# Designing a minibinder for a Streptomyces oxidase family protein

A methionine, with its flexible, oily side chain, sits on a strand near a run of valines in this target, a pyridoxamine 5'-phosphate oxidase family protein from an unclassified Streptomyces. The binder is a helical protein of 84 residues. All structures and binding outcomes here come from computation, not measurement.

Target: MFQNDAFRPLDRQECLRLLAKVPVGRVVYTRQALPAVLPVNFSLDTDASVLLCTSPGADLLRAVDGVVVAFEADDFDAATRSGWSVVVTGRATVVTDPAEQERLSQAGPLSWMPLRDAVFVRIESEMVTGRELGGALGTR

Starting binder: DKEIERKFKLLRKVEKQMDKGGLDEYLASFIVGELIEDIKKVKDKKEKEKYIKKLEVLLKEVSKFLDPEVRKYLQEKFDELKKS

The two are predicted to dock like this:
Amino acid sequence: MFQNDAFRPLDRQECLRLLAKVPVGRVVYTRQALPAVLPVNFSLDTDASVLLCTSPGADLLRAVDGVVVAFEADDFDAATRSGWSVVVTGRATVVTDPAEQERLSQAGPLSWMPLRDAVFVRIESEMVTGRELGGALGTR
Amino acid sequence: DKEIERKFKLLRKVEKQMDKGGLDEYLASFIVGELIEDIKKVKDKKEKEKYIKKLEVLLKEVSKFLDPEVRKYLQEKFDELKKS
Repeated sequence: MFQNDAFRPLDRQECLRLLAKVPVGRVVYTRQALPAVLPVNFSLDTDASVLLCTSPGADLLRAVDGVVVAFEADDFDAATRSGWSVVVTGRATVVTDPAEQERLSQAGPLSWMPLRDAVFVRIESEMVTGRELGGALGTR
Repeated sequence: DKEIERKFKLLRKVEKQMDKGGLDEYLASFIVGELIEDIKKVKDKKEKEKYIKKLEVLLKEVSKFLDPEVRKYLQEKFDELKKS
């Protein structure tokens, strides 16, 4: 195993529960043949897909629609030297269905932009991988 | 195994979008690495051999897009899996 021995792998359900605890992650995608990383506010939908929003015309939209990307979120506590990281790898799609746009626009955590301007991107949770440091999660 | 099947499907999707360089090489390498580790843990010998065979085909397809050092590394890990 190429991981540091201090890291313990997490299963899918543990990863998904941890993702629900933080409001910010990073989309990792290909832009003009180079890797790009964009911090985003996100939430999980009921199907465990990652939901994020951005402005119309953002370069992100053209780069990710229909494309497999990665998304990463983490939470580390420097005082206890413990925490976790989770990577979601899956196909991203721009949400175009008007009923879905309306439903997502009414979700409070994703409405930090004017609702009429928001464009939503969904990343399917096709592969979910995670690691923990320090074992802090074992106490529940 | 559901997780292994999900990863094979995802690797196929990445293979269809690959170009040289960029994030797609990383994504393919990441998924292959995860598959190798998962297949190591498969207890049923017949199922394990099925997955090894399936991974061998896909690894060959994605390898033509990989940096030579990454290709060598993944091939070494895969060869270790075949011997186990």

Substitutions are always in the binder, and each mutant is made from and compared with the current lead, initially the starting design.

## The face presented by helices 1 and 2

What does Lys7 to Glu do in helix 1? Prediction: affinity falls. Lys7 lies against target Met127, and after the charge reversal no reliable binding pose emerges. Lysine's longer carbon stem may suit the methionine better in this setting.

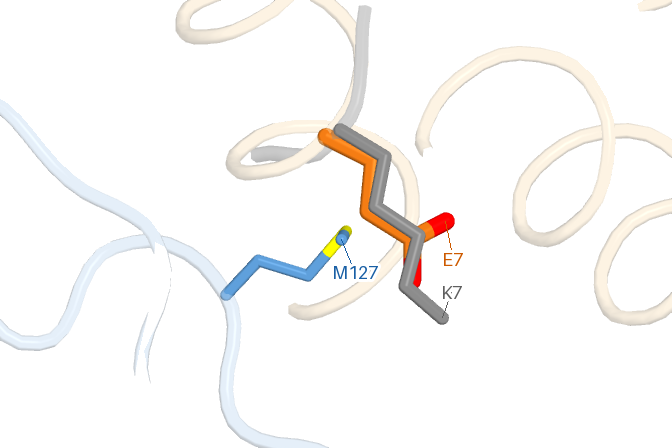
Lys7 to Glu beside target Met127, with the old side chain gray, the new one orange and target residues blue. Dashes in these pictures mark polar contacts in a single prediction; only those that persist from model to model count as bonds in the text.

What about Glu3 to Asp with Leu10 to Gln? Prediction: affinity falls sharply. Glu3 only grazes target Arg12, whereas Leu10 nestles among target Val68, Thr89, Glu126 and Met127. The mutant cannot be placed with confidence, plausibly because a polar amide enters this largely nonpolar spot.

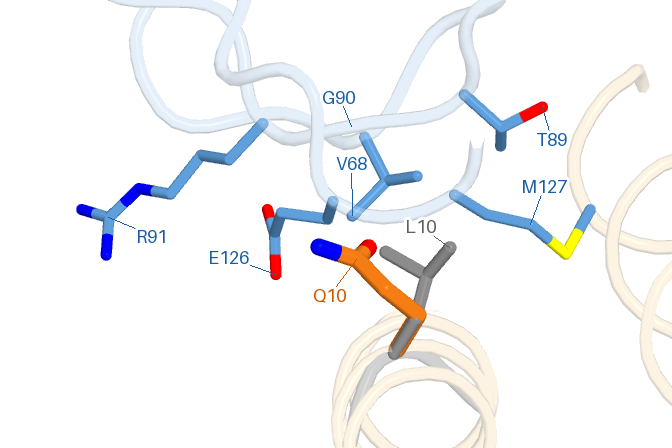
Leu10 to Gln, overlaid on the earlier pose, with target Val68, Thr89, Glu126 and Met127.

How do Leu23 to Ile, Leu27 to Arg and Lys77 to Arg fare? Prediction: a large fall in affinity, with docking uncertain. In helix 2, Leu23 rests on target Val28 and Tyr29, and Leu27 on target Val68; Lys77 has no lasting contact. Charge against valine is a likely, though unisolated, cost.

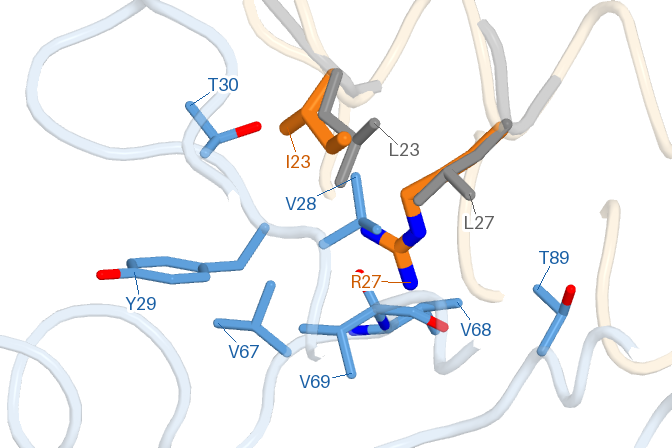
Leu27 to Arg and Leu23 to Ile, overlaid on the earlier pose, near target Val28, Tyr29 and Val68.

What follows from Lys13 to Tyr, Met18 to Ala and Phe30 to Glu? Prediction: affinity rises, making this the current lead. Position 13 keeps touching target Val68 but trades a salt bridge with target Glu126 for packing against target Arg91. Glu30 largely gives up phenylalanine's contact with target Met127 and Thr129, and position 18 stays off the interface. No single substitution can take the credit.

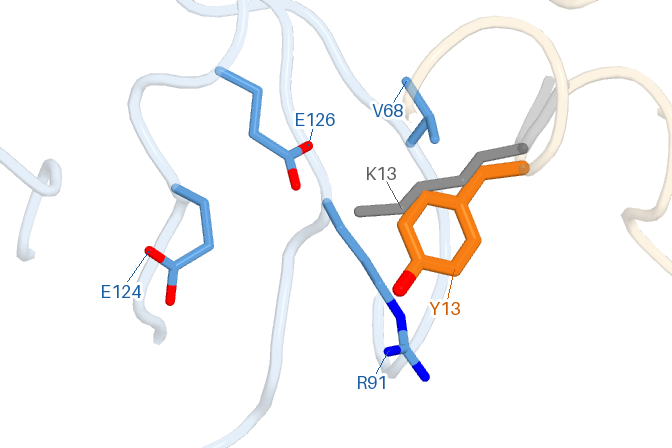
Lys13 to Tyr among target Val68, Arg91 and Glu126.

## Around the target's methionine and the interface edges

What happens with Ile31 to Thr and Lys40 to Arg, both in helix 2? Prediction: affinity falls steeply, and the pose becomes unreliable. Ile31 leans on target Met127, while Lys40 has no stable partner. Threonine's hydroxyl probably makes a poorer neighbor for methionine.

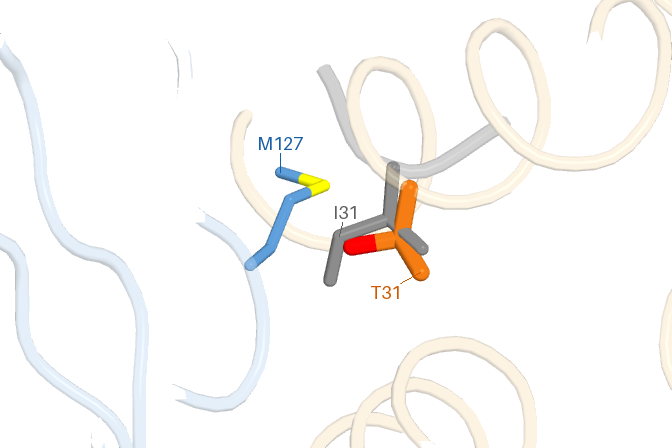
Ile31 to Thr beside target Met127.

And Asp24 to Leu alone? Prediction: a large fall in affinity, with no dependable pose. Asp24 has no persistent target contact, so contacts do not explain this. Aspartate may help stabilize the start of helix 2.

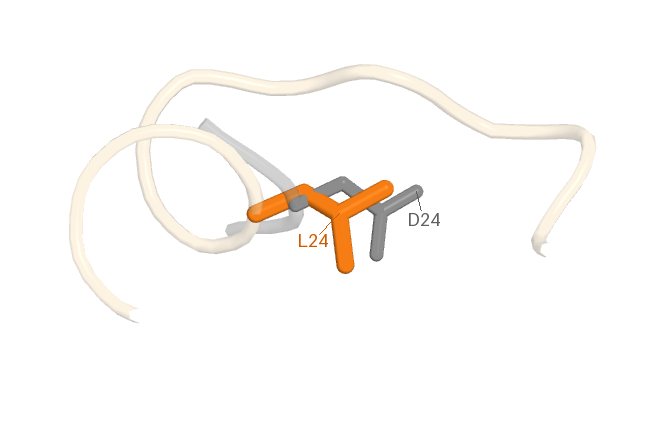
Asp24 to Leu, with no target residue close enough to draw.

How does Glu3 to Arg combine with Ile31 to Ala? Prediction: affinity falls far, and placement is uncertain. Either could contribute: Arg3 brings positive charge near target Arg12, and alanine removes most of the side chain that meets target Met127.

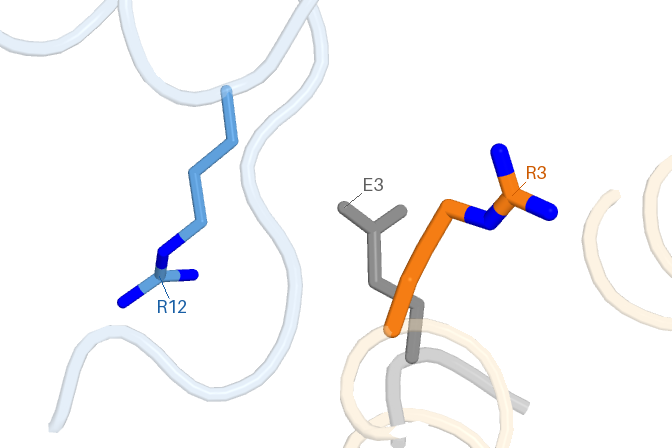
Glu3 to Arg near target Arg12.

What does Lys7 to Glu do alongside Gly22 to Pro? Prediction: affinity rises, and both enter the current lead. Glu7 still lies against target Met127, Pro22 brushes target Ala33, and binder Leu27 gains contact with target Val69. Proline may stiffen the start of helix 2. Since Glu7 alone lowered predicted affinity earlier, either the proline or the changed background appears to matter.

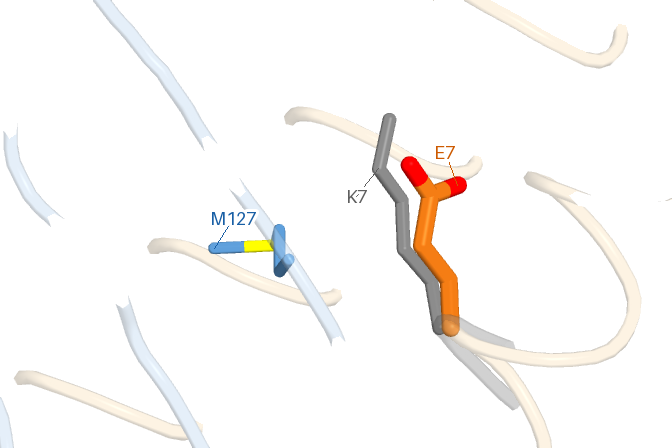
Lys7 to Glu beside target Met127.

## Around the target's valine strand

What is the effect of Val14 to Leu in helix 1? Prediction: affinity falls heavily. Val14 sits against target Val68, and leucine yields no convincing complex. Both are hydrophobic, so the extra length or different branching probably spoils a tight fit.

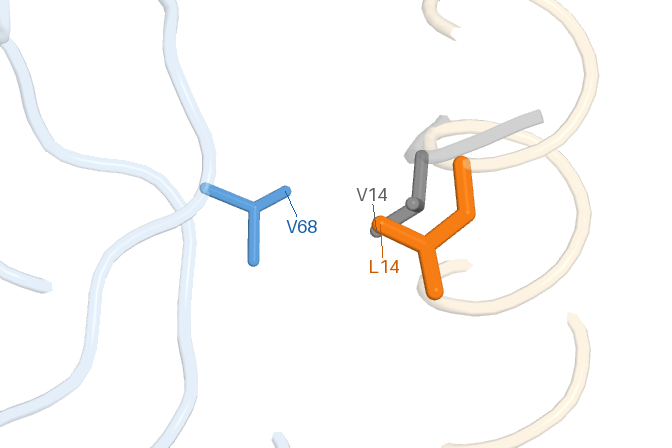
Val14 to Leu, overlaid on the earlier pose, beside target Val68.

What of Gln17 to Tyr, Leu23 to Gln and Leu27 to Phe? Prediction: a steep fall in affinity, with the pose unresolved. Loop residue Gln17 hydrogen-bonds to the backbone of target Val68. This mutant replaces that amide, makes position 23 polar and enlarges position 27 against target Val68 and Val69; any could be responsible.

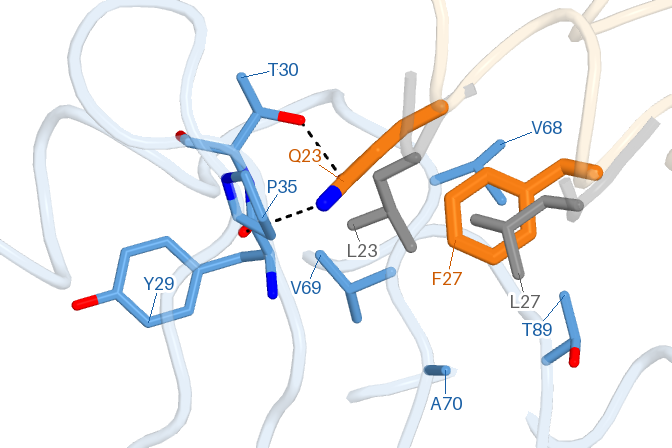
Leu27 to Phe and Leu23 to Gln near target Tyr29, Val68 and Val69.

How do Gln17 to Asn and Glu34 to Arg fare? Prediction: affinity falls sharply. Asn17, apparently too short, loses the backbone bond and only skims target Gly66, while binder Leu27 loses target Val69. Arg34 keeps target Met127 and adds hydrogen bonds to target Thr129 and the backbone of target Val128, so new bonds need not mean a better design.

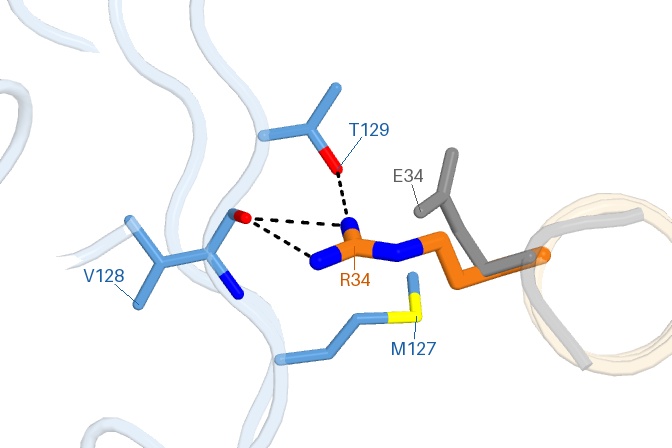
Glu34 to Arg with target Met127, Val128 and Thr129.

What does Asp24 to Ser do? Prediction: affinity falls. A faint contact with target Thr30 disappears, as does binder Leu27's contact with target Val69. Position 24 may act indirectly, by positioning helix 2.

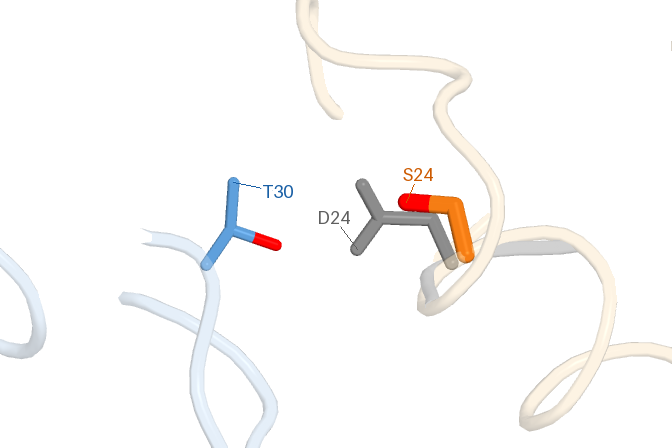
Asp24 to Ser near target Thr30.

What about Tyr13 to Lys, Gln17 to Leu and Ile31 to Met? Prediction: affinity falls greatly, leaving no trustworthy pose. Leucine's side chain cannot hydrogen-bond to target Val68, lysine brings like charge toward target Arg91, and methionine reshapes the contact with target Met127. Their effects cannot be separated.

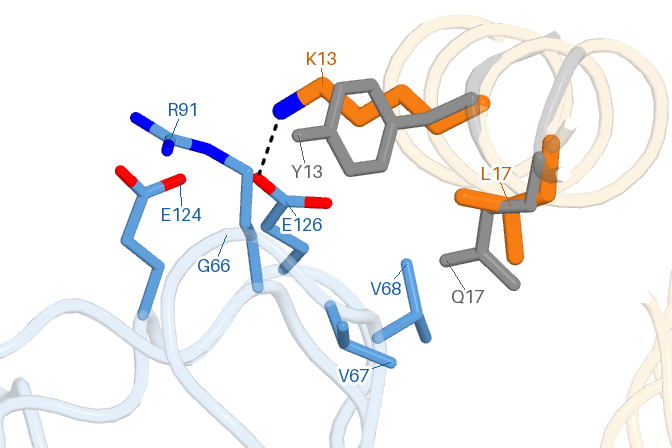
Tyr13 to Lys and Gln17 to Leu near target Val68, Arg91 and Glu126.

And Val14 to Asn, Leu27 to Arg and Glu30 to Lys? Prediction: a large fall in affinity, with docking in doubt. Two hydrophobic partners of target Val68 become polar or charged, which seems likelier to matter than reversing Glu30, a residue only marginally touching target Met127.

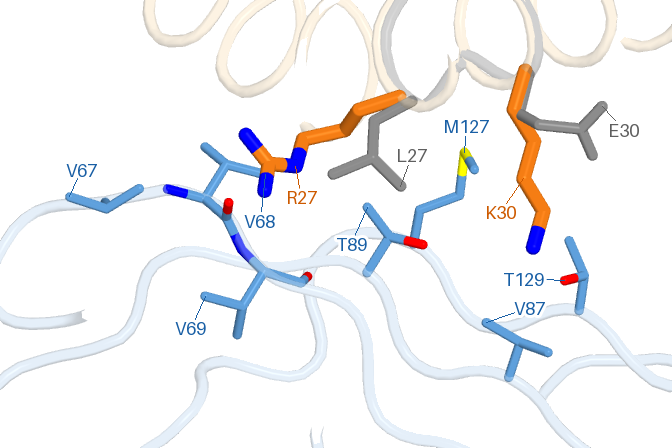
Leu27 to Arg and Glu30 to Lys, overlaid on the earlier pose, near target Val68, Val69 and Met127.

## The rim of the site

What does Tyr13 to Met do in helix 1? Prediction: affinity rises, and this becomes the current lead. Tyr13 by now rests only on target Arg91, whereas Met13 reaches both it and target Val68. A flexible nonpolar chain seems to fit between valine and arginine's stem better than a rigid ring.

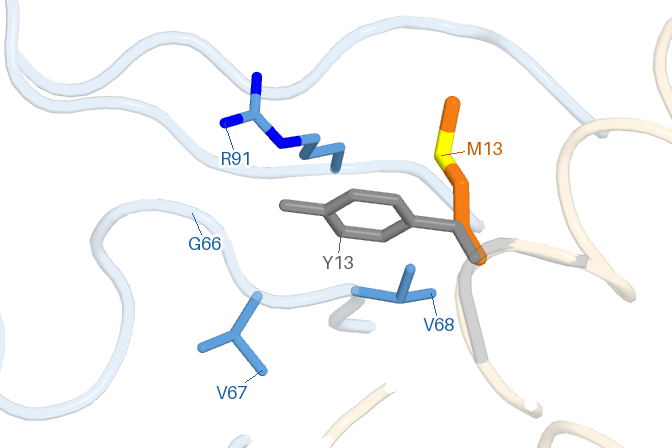
Tyr13 to Met with target Val68 and Arg91.

What comes of Lys9 to Arg, Glu49 to Gln and Asp79 to Asn? Prediction: affinity holds about level, and the current lead stays. Arg9 turns a glancing contact with target Glu126 into a salt bridge, perhaps too exposed to water to add much. The other positions, in helices 3 and 4, remain off the interface.

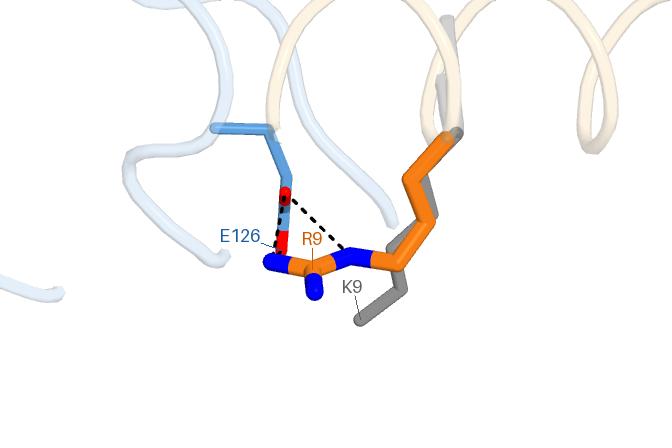
Lys9 to Arg beside target Glu126.

What is the effect of Glu34 to Asp in helix 2? Prediction: affinity falls a long way. Asp34 retains target Met127 but loses target Thr129. With charge unchanged, the shorter reach is the likely cause.

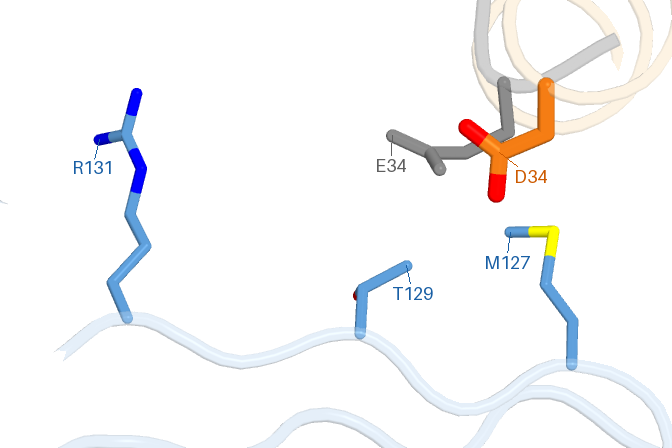
Glu34 to Asp with target Met127, Thr129 and Arg131.

How do Met13 to Tyr and Asp24 to Leu fare together? Prediction: affinity falls. Tyr13 keeps target Arg91 but loses target Val68, which Leu24 only grazes, and binder Leu27's added contact with target Thr89 does not compensate. Both substitutions point the same way as earlier single changes.

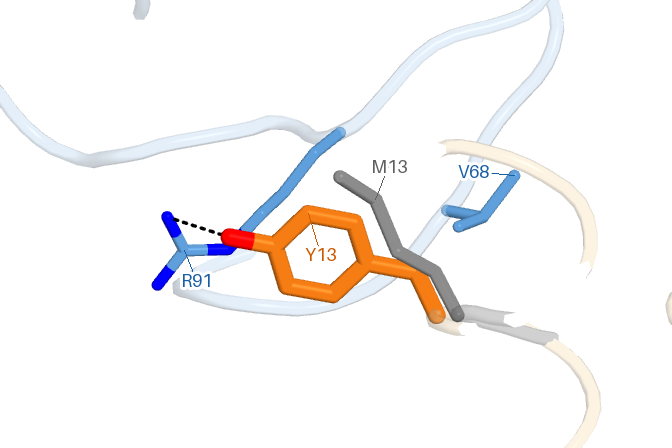
Met13 to Tyr with target Val68 and Arg91.

## What this target wants from a binder

The best design is the Tyr13 to Met mutant, carrying Glu7, Met13, Ala18, Pro22 and Glu30. It has a confidently modelled interface and far higher predicted affinity than the start.

Final binder: DKEIEREFKLLRMVEKQADKGPLDEYLASEIVGELIEDIKKVKDKKEKEKYIKKLEVLLKEVSKFLDPEVRKYLQEKFDELKKS

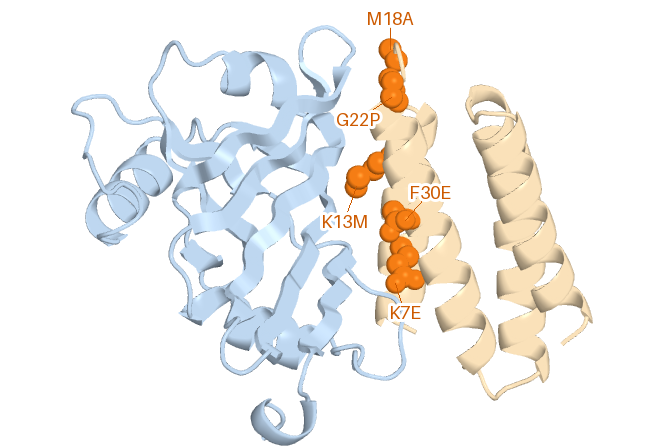
The final complex, with the target pale blue, the binder pale orange and side chains that differ from the start as orange spheres.

The predictions favor a closely fitted nonpolar surface around target Val68, built from binder Leu10, Met13, Val14 and Leu27, with Leu23 on target Val28 and Tyr29. Single substitutions support compact valine at 14 and flexible methionine at 13. Binder Gln17 supplies an amide long enough to reach the target backbone.

Around target Met127, they favor binder Ile31 and the reach of Glu34, which also meets target Thr129. Glu7 is favored only in company with other changes, including Pro22, and Asp24 is worth keeping despite its scant contact.

The predictions argue against enlarging Val14, shortening Glu34 or replacing Asp24. They also discourage polar or charged groups at binder positions 10, 14, 23, 27 and 31, and losing Gln17, although that evidence comes from combined substitutions.